User: A glutamate in one loop of my target, a DsrE/DsrF-like family protein, is hydrogen-bonded by a stretch of backbone from an antibody Fv. What does the surrounding surface want from a binder?

The target sequence is: MMGKLFVVATYGADDPNRATLAFLAAKAAKENGDDVELFLMNDAVLLAREGVAKNIQGVGLAPFPELLEILQILEVPILICKPCAEARGMTEEDLVEGAEMSGMYDLAEKAVESSVLSI

The starting Fv is: VH: QVQLQQSRAELARPGASVKMSCKASGYSRNLRFVQWVKQRPGQALEWIGYIGVKKGYTKNNQKFKDKATLTADKSSSTAYMQLSSLTSDDSAVYYCARTGRERMYWGQGTTLTVSS VL: DIVLTQSPAILSVTPGDSVSLSCRASQSVKFMLHWYQQRSHESPRLLITYASRLASGIPSRFSGNGSGTDFTLNINSVETEDFGMYFCQQLMDLPLTFGGGTKLEIK

Predicted structure:
């Protein structure tokens, strides 16, 4: 039976392990045949900024750029908190392939419809 | 509806190069990731690689590393594939495709014939 | 590369028969397996995602099961439009390889 997982990530370069674990959880959900979406907020929005992923390396974890790549190829939605991104000087043009701006109404709607994992 | 329109059939000689295209059309969102697939007559599908149309990121199947070059033009929402040093083994239908969650959008295919 | 082996290569049936097509992976792909149908002179058509999820618009006579290395596509009561080629594809690792295909043909 297919499940639906909504992963809310709040850490970026400020905690590379948690940033990586959020994406690992999304990948694992796909491997198990579940639907998954990622929502990046707070410092995690920077993970979707072009050029940032290469600098993210957790201790004892898979390289973050590899995780981002496979999730992009699988077209896992990567939604970005727009106010969080704007506060950090990001624009739509700064986003990696497959990431798009979103907001708190979309977060709330998807969270109500899913099993939520916040990291 | 998203439609992927591929360029017309190509006839080429051994040793030449060809460049084929895959353009998104219709009232849908921008083309994001385009995958390329080869199919020789009566044969299985072979995955060639992908390209992100906005940023130009690519990854090729190692088998096609020196054969296929993937490029894109985000302003026209068009992906391109160039095949070089053609041989008769390159004669095939080439598809572009975009994977969605519940649906995969396939182009109609471009037939390449390489004849001596 | 992960190798997908499909069997049988050719399956000859009469409309109304129920059939099962096999796809075996050289290493575990968990549930990361799609099934496609390709009728003559057409582009492939997605049938099943993630081993068992029916794709949008696909008739319920199609179903899939399996995980890890052994996967089955089932067609309950084959219809005339079902004849053609069937391919599996794994999405676990790059390159995203396809199986060699099973031809479903009329007896």
């Amino acid at each position: 039976m297919m499940g639906k997982l909504f992963v809310v990530a709040t850490y970026g370069a400020d905690d590379p392990n948690r940033a990586t674990l959020a994406f690992l959880a999304a990948k694992a959900a796909k491997e198990n045949g579940d639907d998954v979406e990622l929502f990046l907020m707070n410092d995690a929005v920077l993970l979707a900024r072009e050029g940032v992923a290469k600098n993210i390396q957790g201790v004892g974890l898979a390289p973050f750029p590899e995780l981002l790549e496979i999730l992009q190829i699988l077209e896992v939605p990567i939604l970005i908190c727009k106010p969080c991104a704007e506060a950090r000087g990001m624009t739509e043009e700064d986003l990696v392939e497959g990431a798009e701006m979103s907001g708190m109404y979309d977060l709330a709607e998807k969270a109500v419809e899913s099993s939520v994992l916040s990291i | 509806q998203v439609q992927l329109q591929q360029s017309r059939a190509e006839l080429a000689r051994p040793g030449a190069s060809v460049k084929m295209s895959c353009k998104a059309s219709g009232y849908s969102r921008n083309l994001r990731f385009v995958q390329w697939v080869k199919q020789r007559p009566g044969q299985a599908l072979e995955w060639i690689g992908y390209i992100g149309v906005k940023k130009g990121y690519t990854k090729n199947n190692q088998k096609f590393k020196d054969k296929a070059t993937l490029t894109a033009d985000k302003s026209s929402s068009t992906a391109y594939m160039q095949l070089s040093s053609l041989t008769s083994d390159d004669s095939a239908v080439y598809y572009c495709a975009r994977t969605g969650r519940e649906r995969m959008y396939w182009g109609q295919g471009t037939t390449l014939t390489v004849s001596s | 590369d992960i190798v997908l082996t499909q069997s049988p290569a050719i399956l000859s049936v009469t409309p109304g028969d129920s059939v099962s097509l096999s796809c075996r992976a050289s290493q575990s792909v968990k549930f990361m397996l799609h099934w496609y149908q390709q009728r003559s002179h057409e582009s492939p058509r997605l049938l099943i995602t993630y081993a068992s999820r029916l794709a949008s618009g696909i008739p319920s006579r199609f179903s899939g099961n399996g995980s890890g290395t052994d996967f089955t596509l089932n067609i309950n009561s084959v219809e005339t439009e079902d004849f053609g080629m069937y391919f599996c594809q794994q999405l676990m690792d790059l390159p995203l390889t396809f199986g060699g295909g099973t031809k479903l043909e009329i007896k």

Advisor: That residue is target Glu97, held by heavy CDR-H2. Nearby, a target helix presents Glu69, Gln72, Ile73 and Leu74, while the light chain reaches target Lys30 and Glu31. Numbering is sequential along each chain. Every structure and binding outcome here is a prediction, with no measured affinity behind it.

User: The first variant is heavy p.Tyr50Leu + heavy p.Gly52Leu + light p.Lys30Ile + light p.Tyr50Asp. Heavy Tyr50 hydrogen-bonds to target Glu69 and lies against Ile73, and heavy Gly52 grazes target Glu97. Light Lys30 forms a salt bridge with target Glu31, and light Tyr50 hydrogen-bonds to target Lys30.

Advisor: Computed binding goes down sharply, and no reliable pose emerges. Losing several polar contacts at once could explain that, but no single substitution can be blamed.

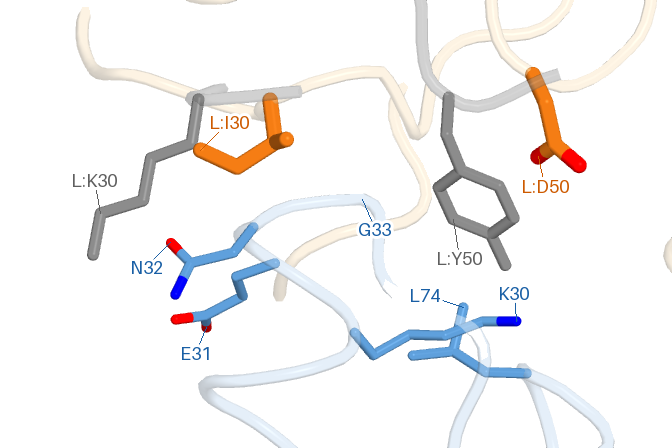
Light p.Lys30Ile + light p.Tyr50Asp near target Lys30 and Glu31, with old side chains gray, new ones orange and target residues blue. Throughout, dashed lines are the polar contacts of just the one model drawn; the description keeps to bonds found in a majority of the models.

User: What about heavy p.Gly52Asp + heavy p.Arg101Tyr? The glycine skims target Glu97, while the arginine, in CDR-H3, pairs with target Glu37 and rests on Pro77.

Advisor: This is expected to be a much weaker binder than the start, again without a dependable pose. Tyrosine cannot form the salt bridge, and any side chain at heavy 52 might crowd target Glu97. Either could matter.

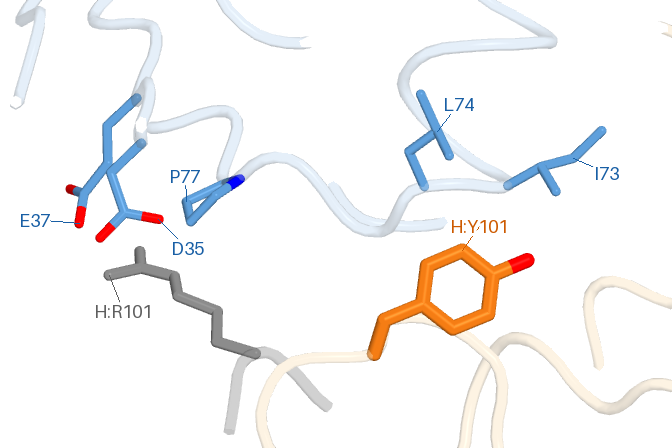
Heavy p.Arg101Tyr, laid onto the earlier design's pose, near target Asp35, Glu37 and Pro77.

User: Next is heavy p.Phe33Thr + heavy p.Tyr57Gln. Phe33, in CDR-H1, leans on target Gln72 and Glu97; Tyr57, in CDR-H2, hardly reaches target Glu97.

Advisor: Computed binding goes up, and both substitutions enter the running best. Heavy Thr33 makes only faint contacts, but heavy Gln57 hydrogen-bonds to target Gln72, and heavy Lys59 now meets target Glu69. The new hydrogen bond may help, though the pair is not separated here.

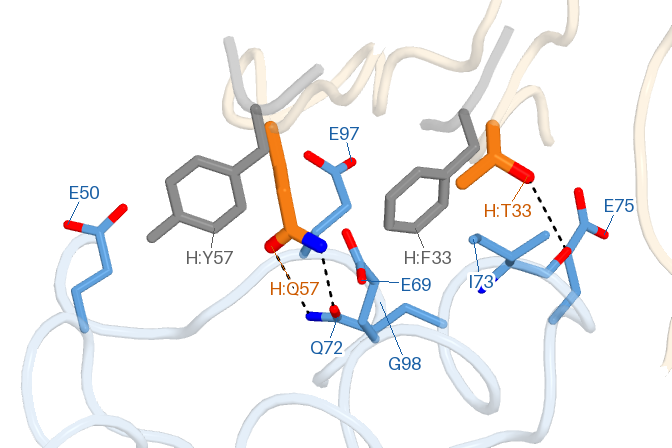
Heavy p.Phe33Thr + heavy p.Tyr57Gln beside target Gln72, Ile73 and Glu97.

User: And light p.Phe31Lys? This CDR-L1 residue shares a backbone hydrogen bond with target Glu31 and sits against Asn32.

Advisor: The prediction is a stronger binder, which becomes the running best. Lysine keeps the same contacts. Elsewhere, packing on target Ile73 and Glu69 grows, while light Tyr50 loses its hydrogen bond and light Arg53 its salt bridge. The contacts offer no clear explanation, though positive charge may suit this acidic target.

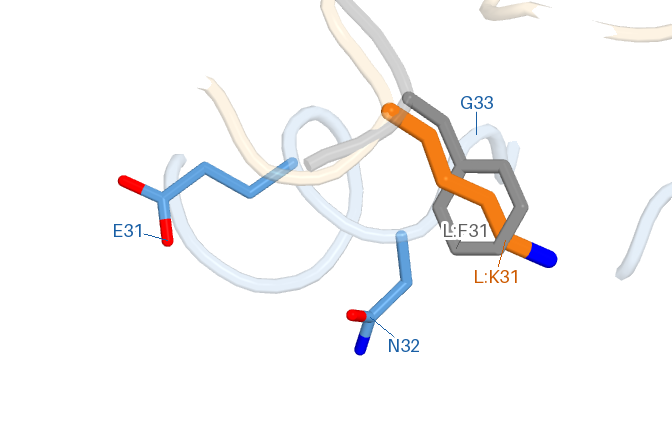
Light p.Phe31Lys next to target Glu31 and Asn32.

User: Consider heavy p.Lys55Arg + heavy p.Glu102Ile. Lys55 forms a salt bridge with target Glu50 and hydrogen bonds with Glu97 and the Glu93 backbone. Heavy Glu102 has no lasting contact.

Advisor: Against the running best, computed binding goes down. Heavy Arg55 keeps those bonds and adds others to the backbone of target Asp94 and Leu95, while heavy Ile102 stays unengaged. Packing on target Ile73 and Glu37 thins, perhaps offsetting the extra bonds.

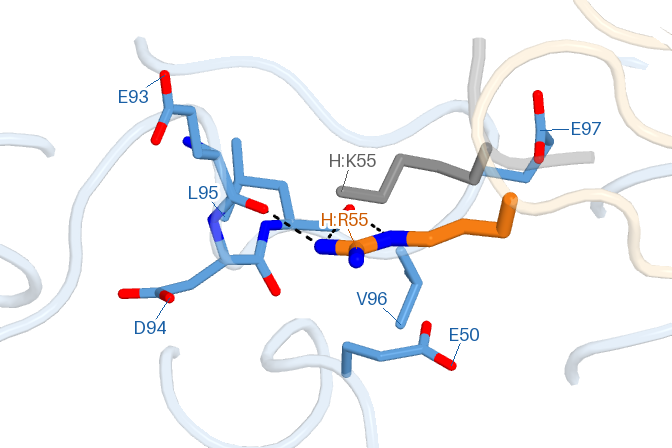
Heavy p.Lys55Arg with target Glu50 and the stretch from Glu93 to Glu97.

User: Now heavy p.Tyr50Phe + heavy p.Gln57Arg + heavy p.Arg98His + heavy p.Arg101Tyr. Tyr50 and Gln57 hydrogen-bond to target Glu69 and Gln72 respectively. Heavy Arg98 pairs with target Glu75, and heavy Arg101 with target Asp35 and Glu37.

Advisor: A far weaker binder is expected. Heavy Phe50 still lies on target Ile73 but has no hydroxyl for Glu69, and the other new side chains scarcely reach the target. The lost salt bridges and hydrogen bonds probably share the blame.

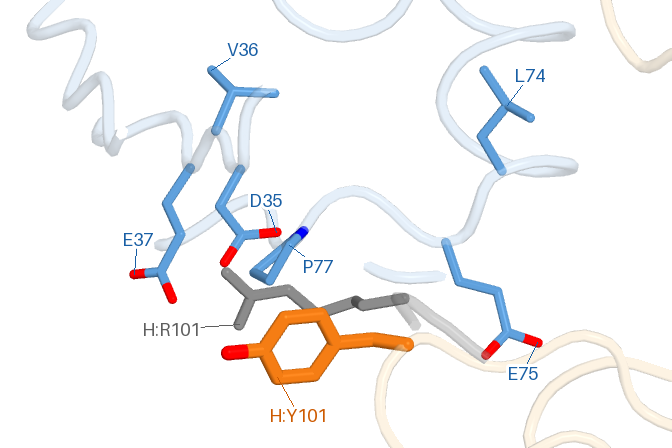
Heavy p.Arg101Tyr near target Asp35, Glu37 and Pro77.

User: What does heavy p.Glu102Gln do alone? That CDR-H3 glutamate has no steady partner.

Advisor: Computed binding is essentially unchanged, so the running best stays. The glutamine settles against target Met2, and heavy Thr99 against target Leu74, but these additions seem to count for little.

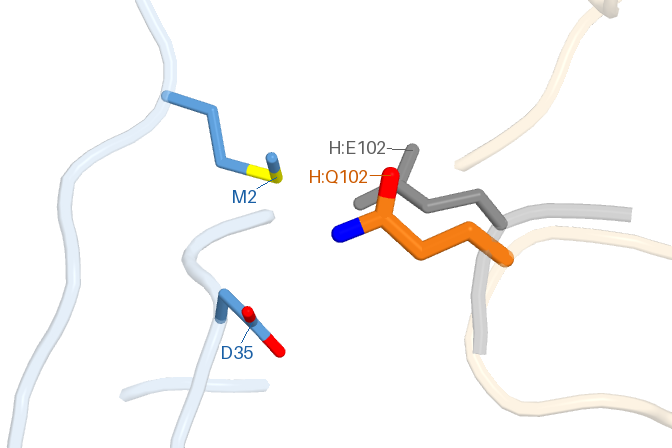
Heavy p.Glu102Gln near target Met2 and Asp35.

User: Then heavy p.Thr33Val + heavy p.Thr99Ala + heavy p.Glu102Gln + light p.Arg53His. Heavy Thr33 touches target Ile73 and hydrogen-bonds to the Gln72 backbone. Heavy Thr99 brushes target Ile73, Leu74 and Glu75, and heavy Glu102 is free. Light Arg53 contacts target Met2 and the Gly33 backbone.

Advisor: Computed binding goes up, and all four substitutions carry forward in the running best. Heavy Val33 and Gln35 lie against target Ile73, heavy Ala99 against target Leu74, and heavy Gln102 against target Met2. Light His53 preserves the arginine's contacts. Small nonpolar side chains plausibly suit this hydrophobic patch, but only the glutamine has been tested alone, to little effect.

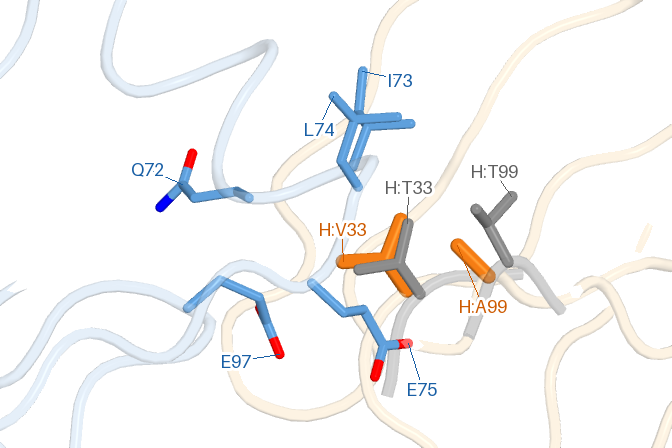
Heavy p.Thr33Val + heavy p.Thr99Ala around target Ile73 and Leu74.

User: How about light p.Leu96Phe? The leucine, in CDR-L3, only just reaches target Ile70 and Ile73.

Advisor: Predicted binding holds level, and the substitution is not kept. The ring covers target Ile70, Ile73 and Leu74, so more hydrophobic contact here apparently brings no net gain.

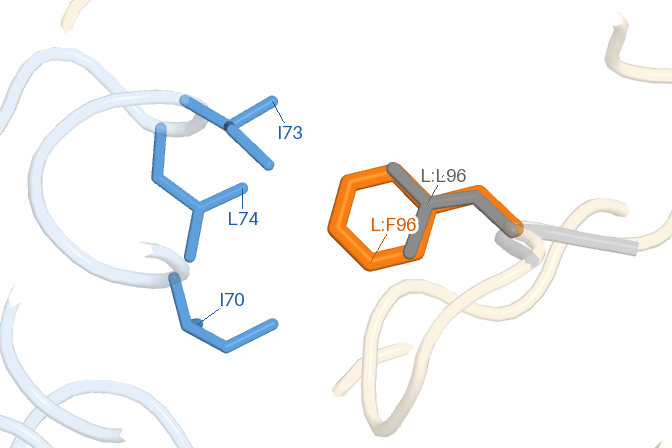
Light p.Leu96Phe facing target Ile70, Ile73 and Leu74.

User: And heavy p.Val53Ile + light p.Leu96Phe? The valine's backbone hydrogen-bonds to target Glu97, and the leucine again grazes target Ile70 and Ile73.

Advisor: The variant is expected to bind about as well as the running best, which stays. The ring packs as before, and heavy Ile53 retains the hydrogen bond, presumably because a backbone contact is indifferent to one extra carbon in the side chain.

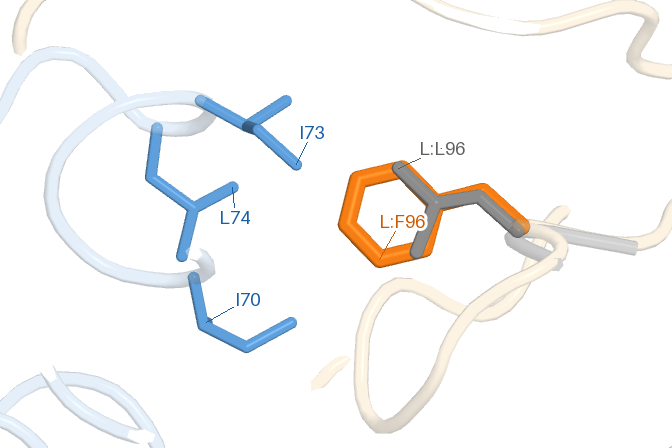
Light p.Leu96Phe with target Ile70, Ile73 and Leu74.

User: Heavy p.Val33Phe restores the starting residue, replacing a valine that rests on target Ile73. What follows?

Advisor: Computed binding hardly moves, so valine remains. The ring returns to target Gln72 and Glu97, while heavy Gln35 and Ala99 lose their packing on target Ile73 and Leu74. It looks like an even trade, and hints that the earlier gains owe more to other positions.

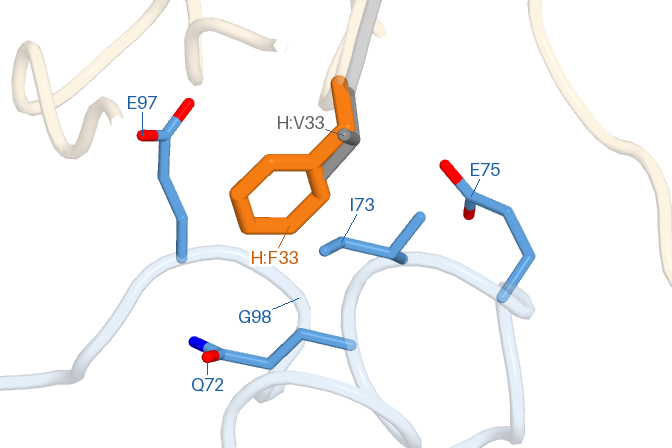
Heavy p.Val33Phe among target Gln72, Ile73 and Glu97.

User: What of light p.Leu94Tyr? This CDR-L3 leucine lies against target Glu69 and Ile73.

Advisor: It is expected to be a weaker binder. Tyrosine touches the same residues, but heavy Ala99 loses target Leu74, and heavy Arg101 its packing on target Glu37 and Pro77. The larger ring may nudge CDR-H3 away from its seat.

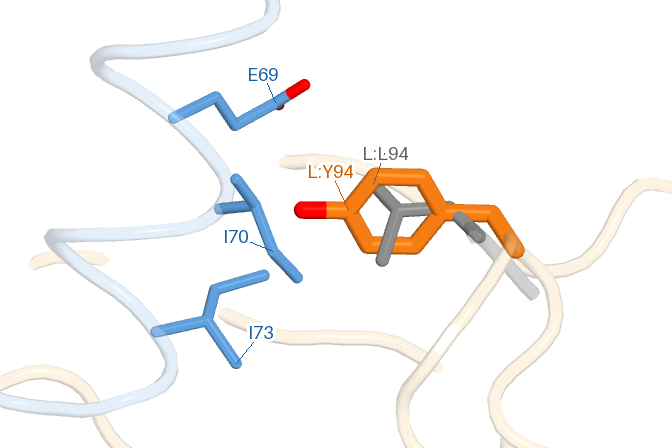
Light p.Leu94Tyr against target Glu69 and Ile73.

User: Take heavy p.Val33Leu + heavy p.Tyr50Ile + heavy p.Lys55Tyr + heavy p.Lys59Tyr. Val33 and Tyr50 touch target Ile73, with Tyr50 also hydrogen-bonding to target Glu69. Heavy Lys55 and Lys59 pair with target Glu50 and Glu69 respectively.

Advisor: Computed binding goes down steeply, and the pose shifts. Heavy Leu33 moves to target Gln72, and heavy Ile50 keeps only target Ile73. Heavy Tyr55 spreads along the target's Glu97 loop, and heavy Tyr59 over target Glu69 and Ile73. That packing probably cannot replace the lost salt bridges and hydrogen bonds, including the one from heavy Gln57.

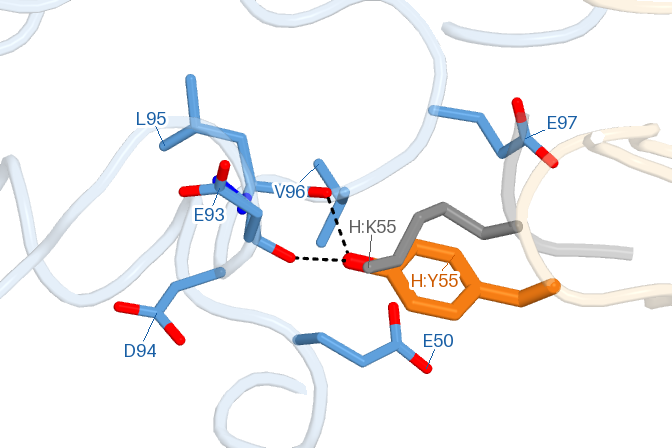
Heavy p.Lys55Tyr beside target Glu50, Leu95, Val96 and Glu97.

User: And heavy p.Gln57Leu by itself? The glutamine hydrogen-bonds to target Gln72.

Advisor: The result is a weaker predicted binder. Leucine cannot make that bond and only skims target Gln72 and Glu97, while heavy Lys55 loses its salt bridge. This single substitution supports a role for the glutamine's amide.

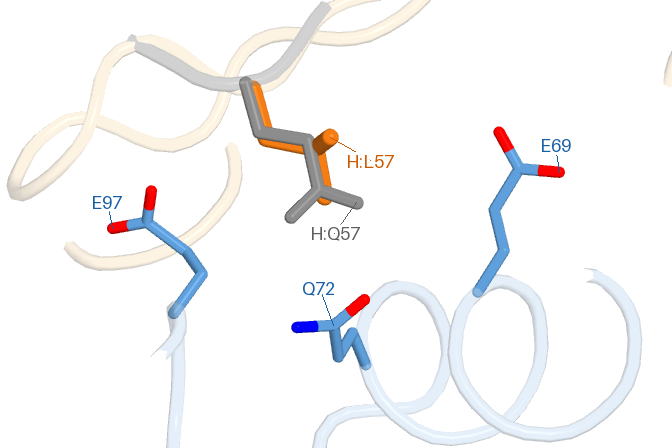
Heavy p.Gln57Leu near target Gln72 and Glu97.

User: What about light p.Asp93Thr + light p.Leu94Tyr? The aspartate has no persistent contact; the leucine touches target Glu69 and Ile73.

Advisor: Computed binding goes down a long way. Light Thr93 is also unengaged, light Tyr94 keeps the leucine's partners, and heavy Ala99 again loses target Leu74. The drop exceeds that for tyrosine alone, so light Asp93 may support its loop, though the contacts do not show how.

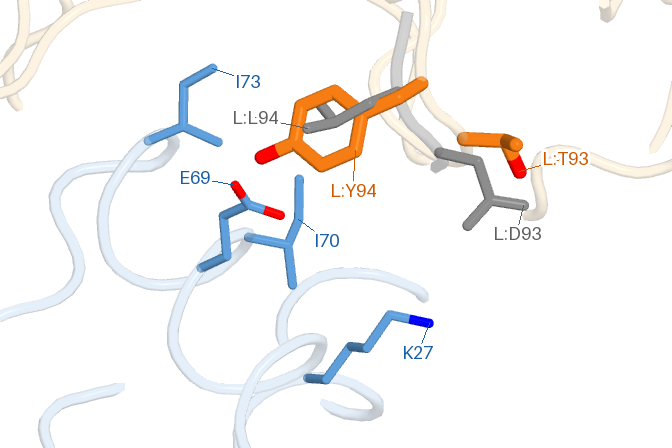
Light p.Asp93Thr + light p.Leu94Tyr near target Lys27, Glu69 and Ile73.

User: And light p.Met32Lys? The methionine, in CDR-L1, nestles against target Lys30 and Glu31.

Advisor: Expect a much weaker binder. The lysine gains a salt bridge with target Glu31 but comes close to target Lys27, and heavy Lys55 loses its pairing with target Glu50. Repulsion between like charges probably outweighs the new bridge.

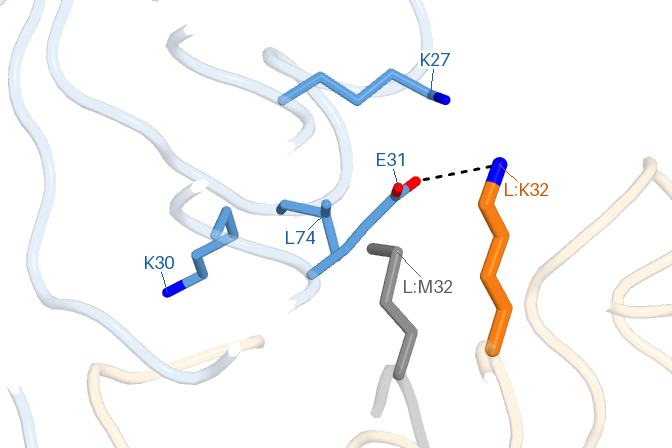
Light p.Met32Lys among target Lys27, Lys30 and Glu31.

User: Which design comes out best overall?

Advisor: The one carrying heavy p.Phe33Val + heavy p.Tyr57Gln + heavy p.Thr99Ala + heavy p.Glu102Gln + light p.Phe31Lys + light p.Arg53His. It is expected to be a far stronger binder than the start, with a confidently modelled interface.

Its sequence is: VH: QVQLQQSRAELARPGASVKMSCKASGYSRNLRVVQWVKQRPGQALEWIGYIGVKKGQTKNNQKFKDKATLTADKSSSTAYMQLSSLTSDDSAVYYCARAGRQRMYWGQGTTLTVSS VL: DIVLTQSPAILSVTPGDSVSLSCRASQSVKKMLHWYQQRSHESPRLLITYASHLASGIPSRFSGNGSGTDFTLNINSVETEDFGMYFCQQLMDLPLTFGGGTKLEIK

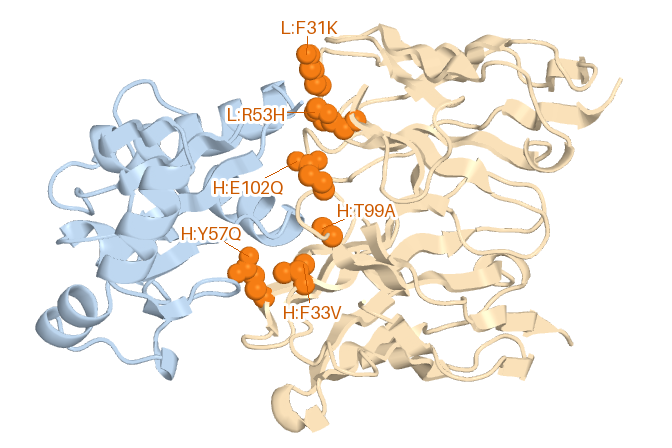
The whole final complex, with the target pale blue, the binder pale orange and side chains that differ from the start as orange spheres.

User: So what does this target want?

Advisor: The predictions favor positive side chains facing its acidic residues: heavy Arg98 at target Glu75, heavy Arg101 at target Asp35 and Glu37, heavy Lys55 at target Glu50, heavy Lys59 at target Glu69, and light Lys30 at target Glu31. They also favor hydrogen bonds from heavy Tyr50 to target Glu69 and from the CDR-H2 backbone to target Glu97. This evidence comes from the modelled contacts and combined substitutions.

Single substitutions speak more directly, favoring glutamine at heavy 57, lysine at light 31, methionine at light 32 and leucine at light 94. Modest nonpolar side chains seem sufficient around target Ile73 and Leu74, where phenylalanine at heavy 33 or light 96 adds no predicted benefit.

The predictions argue against tyrosine at light 94, positive charge beside target Lys27, and trading salt bridges for aromatic packing. They also suggest caution about replacing heavy Gly52.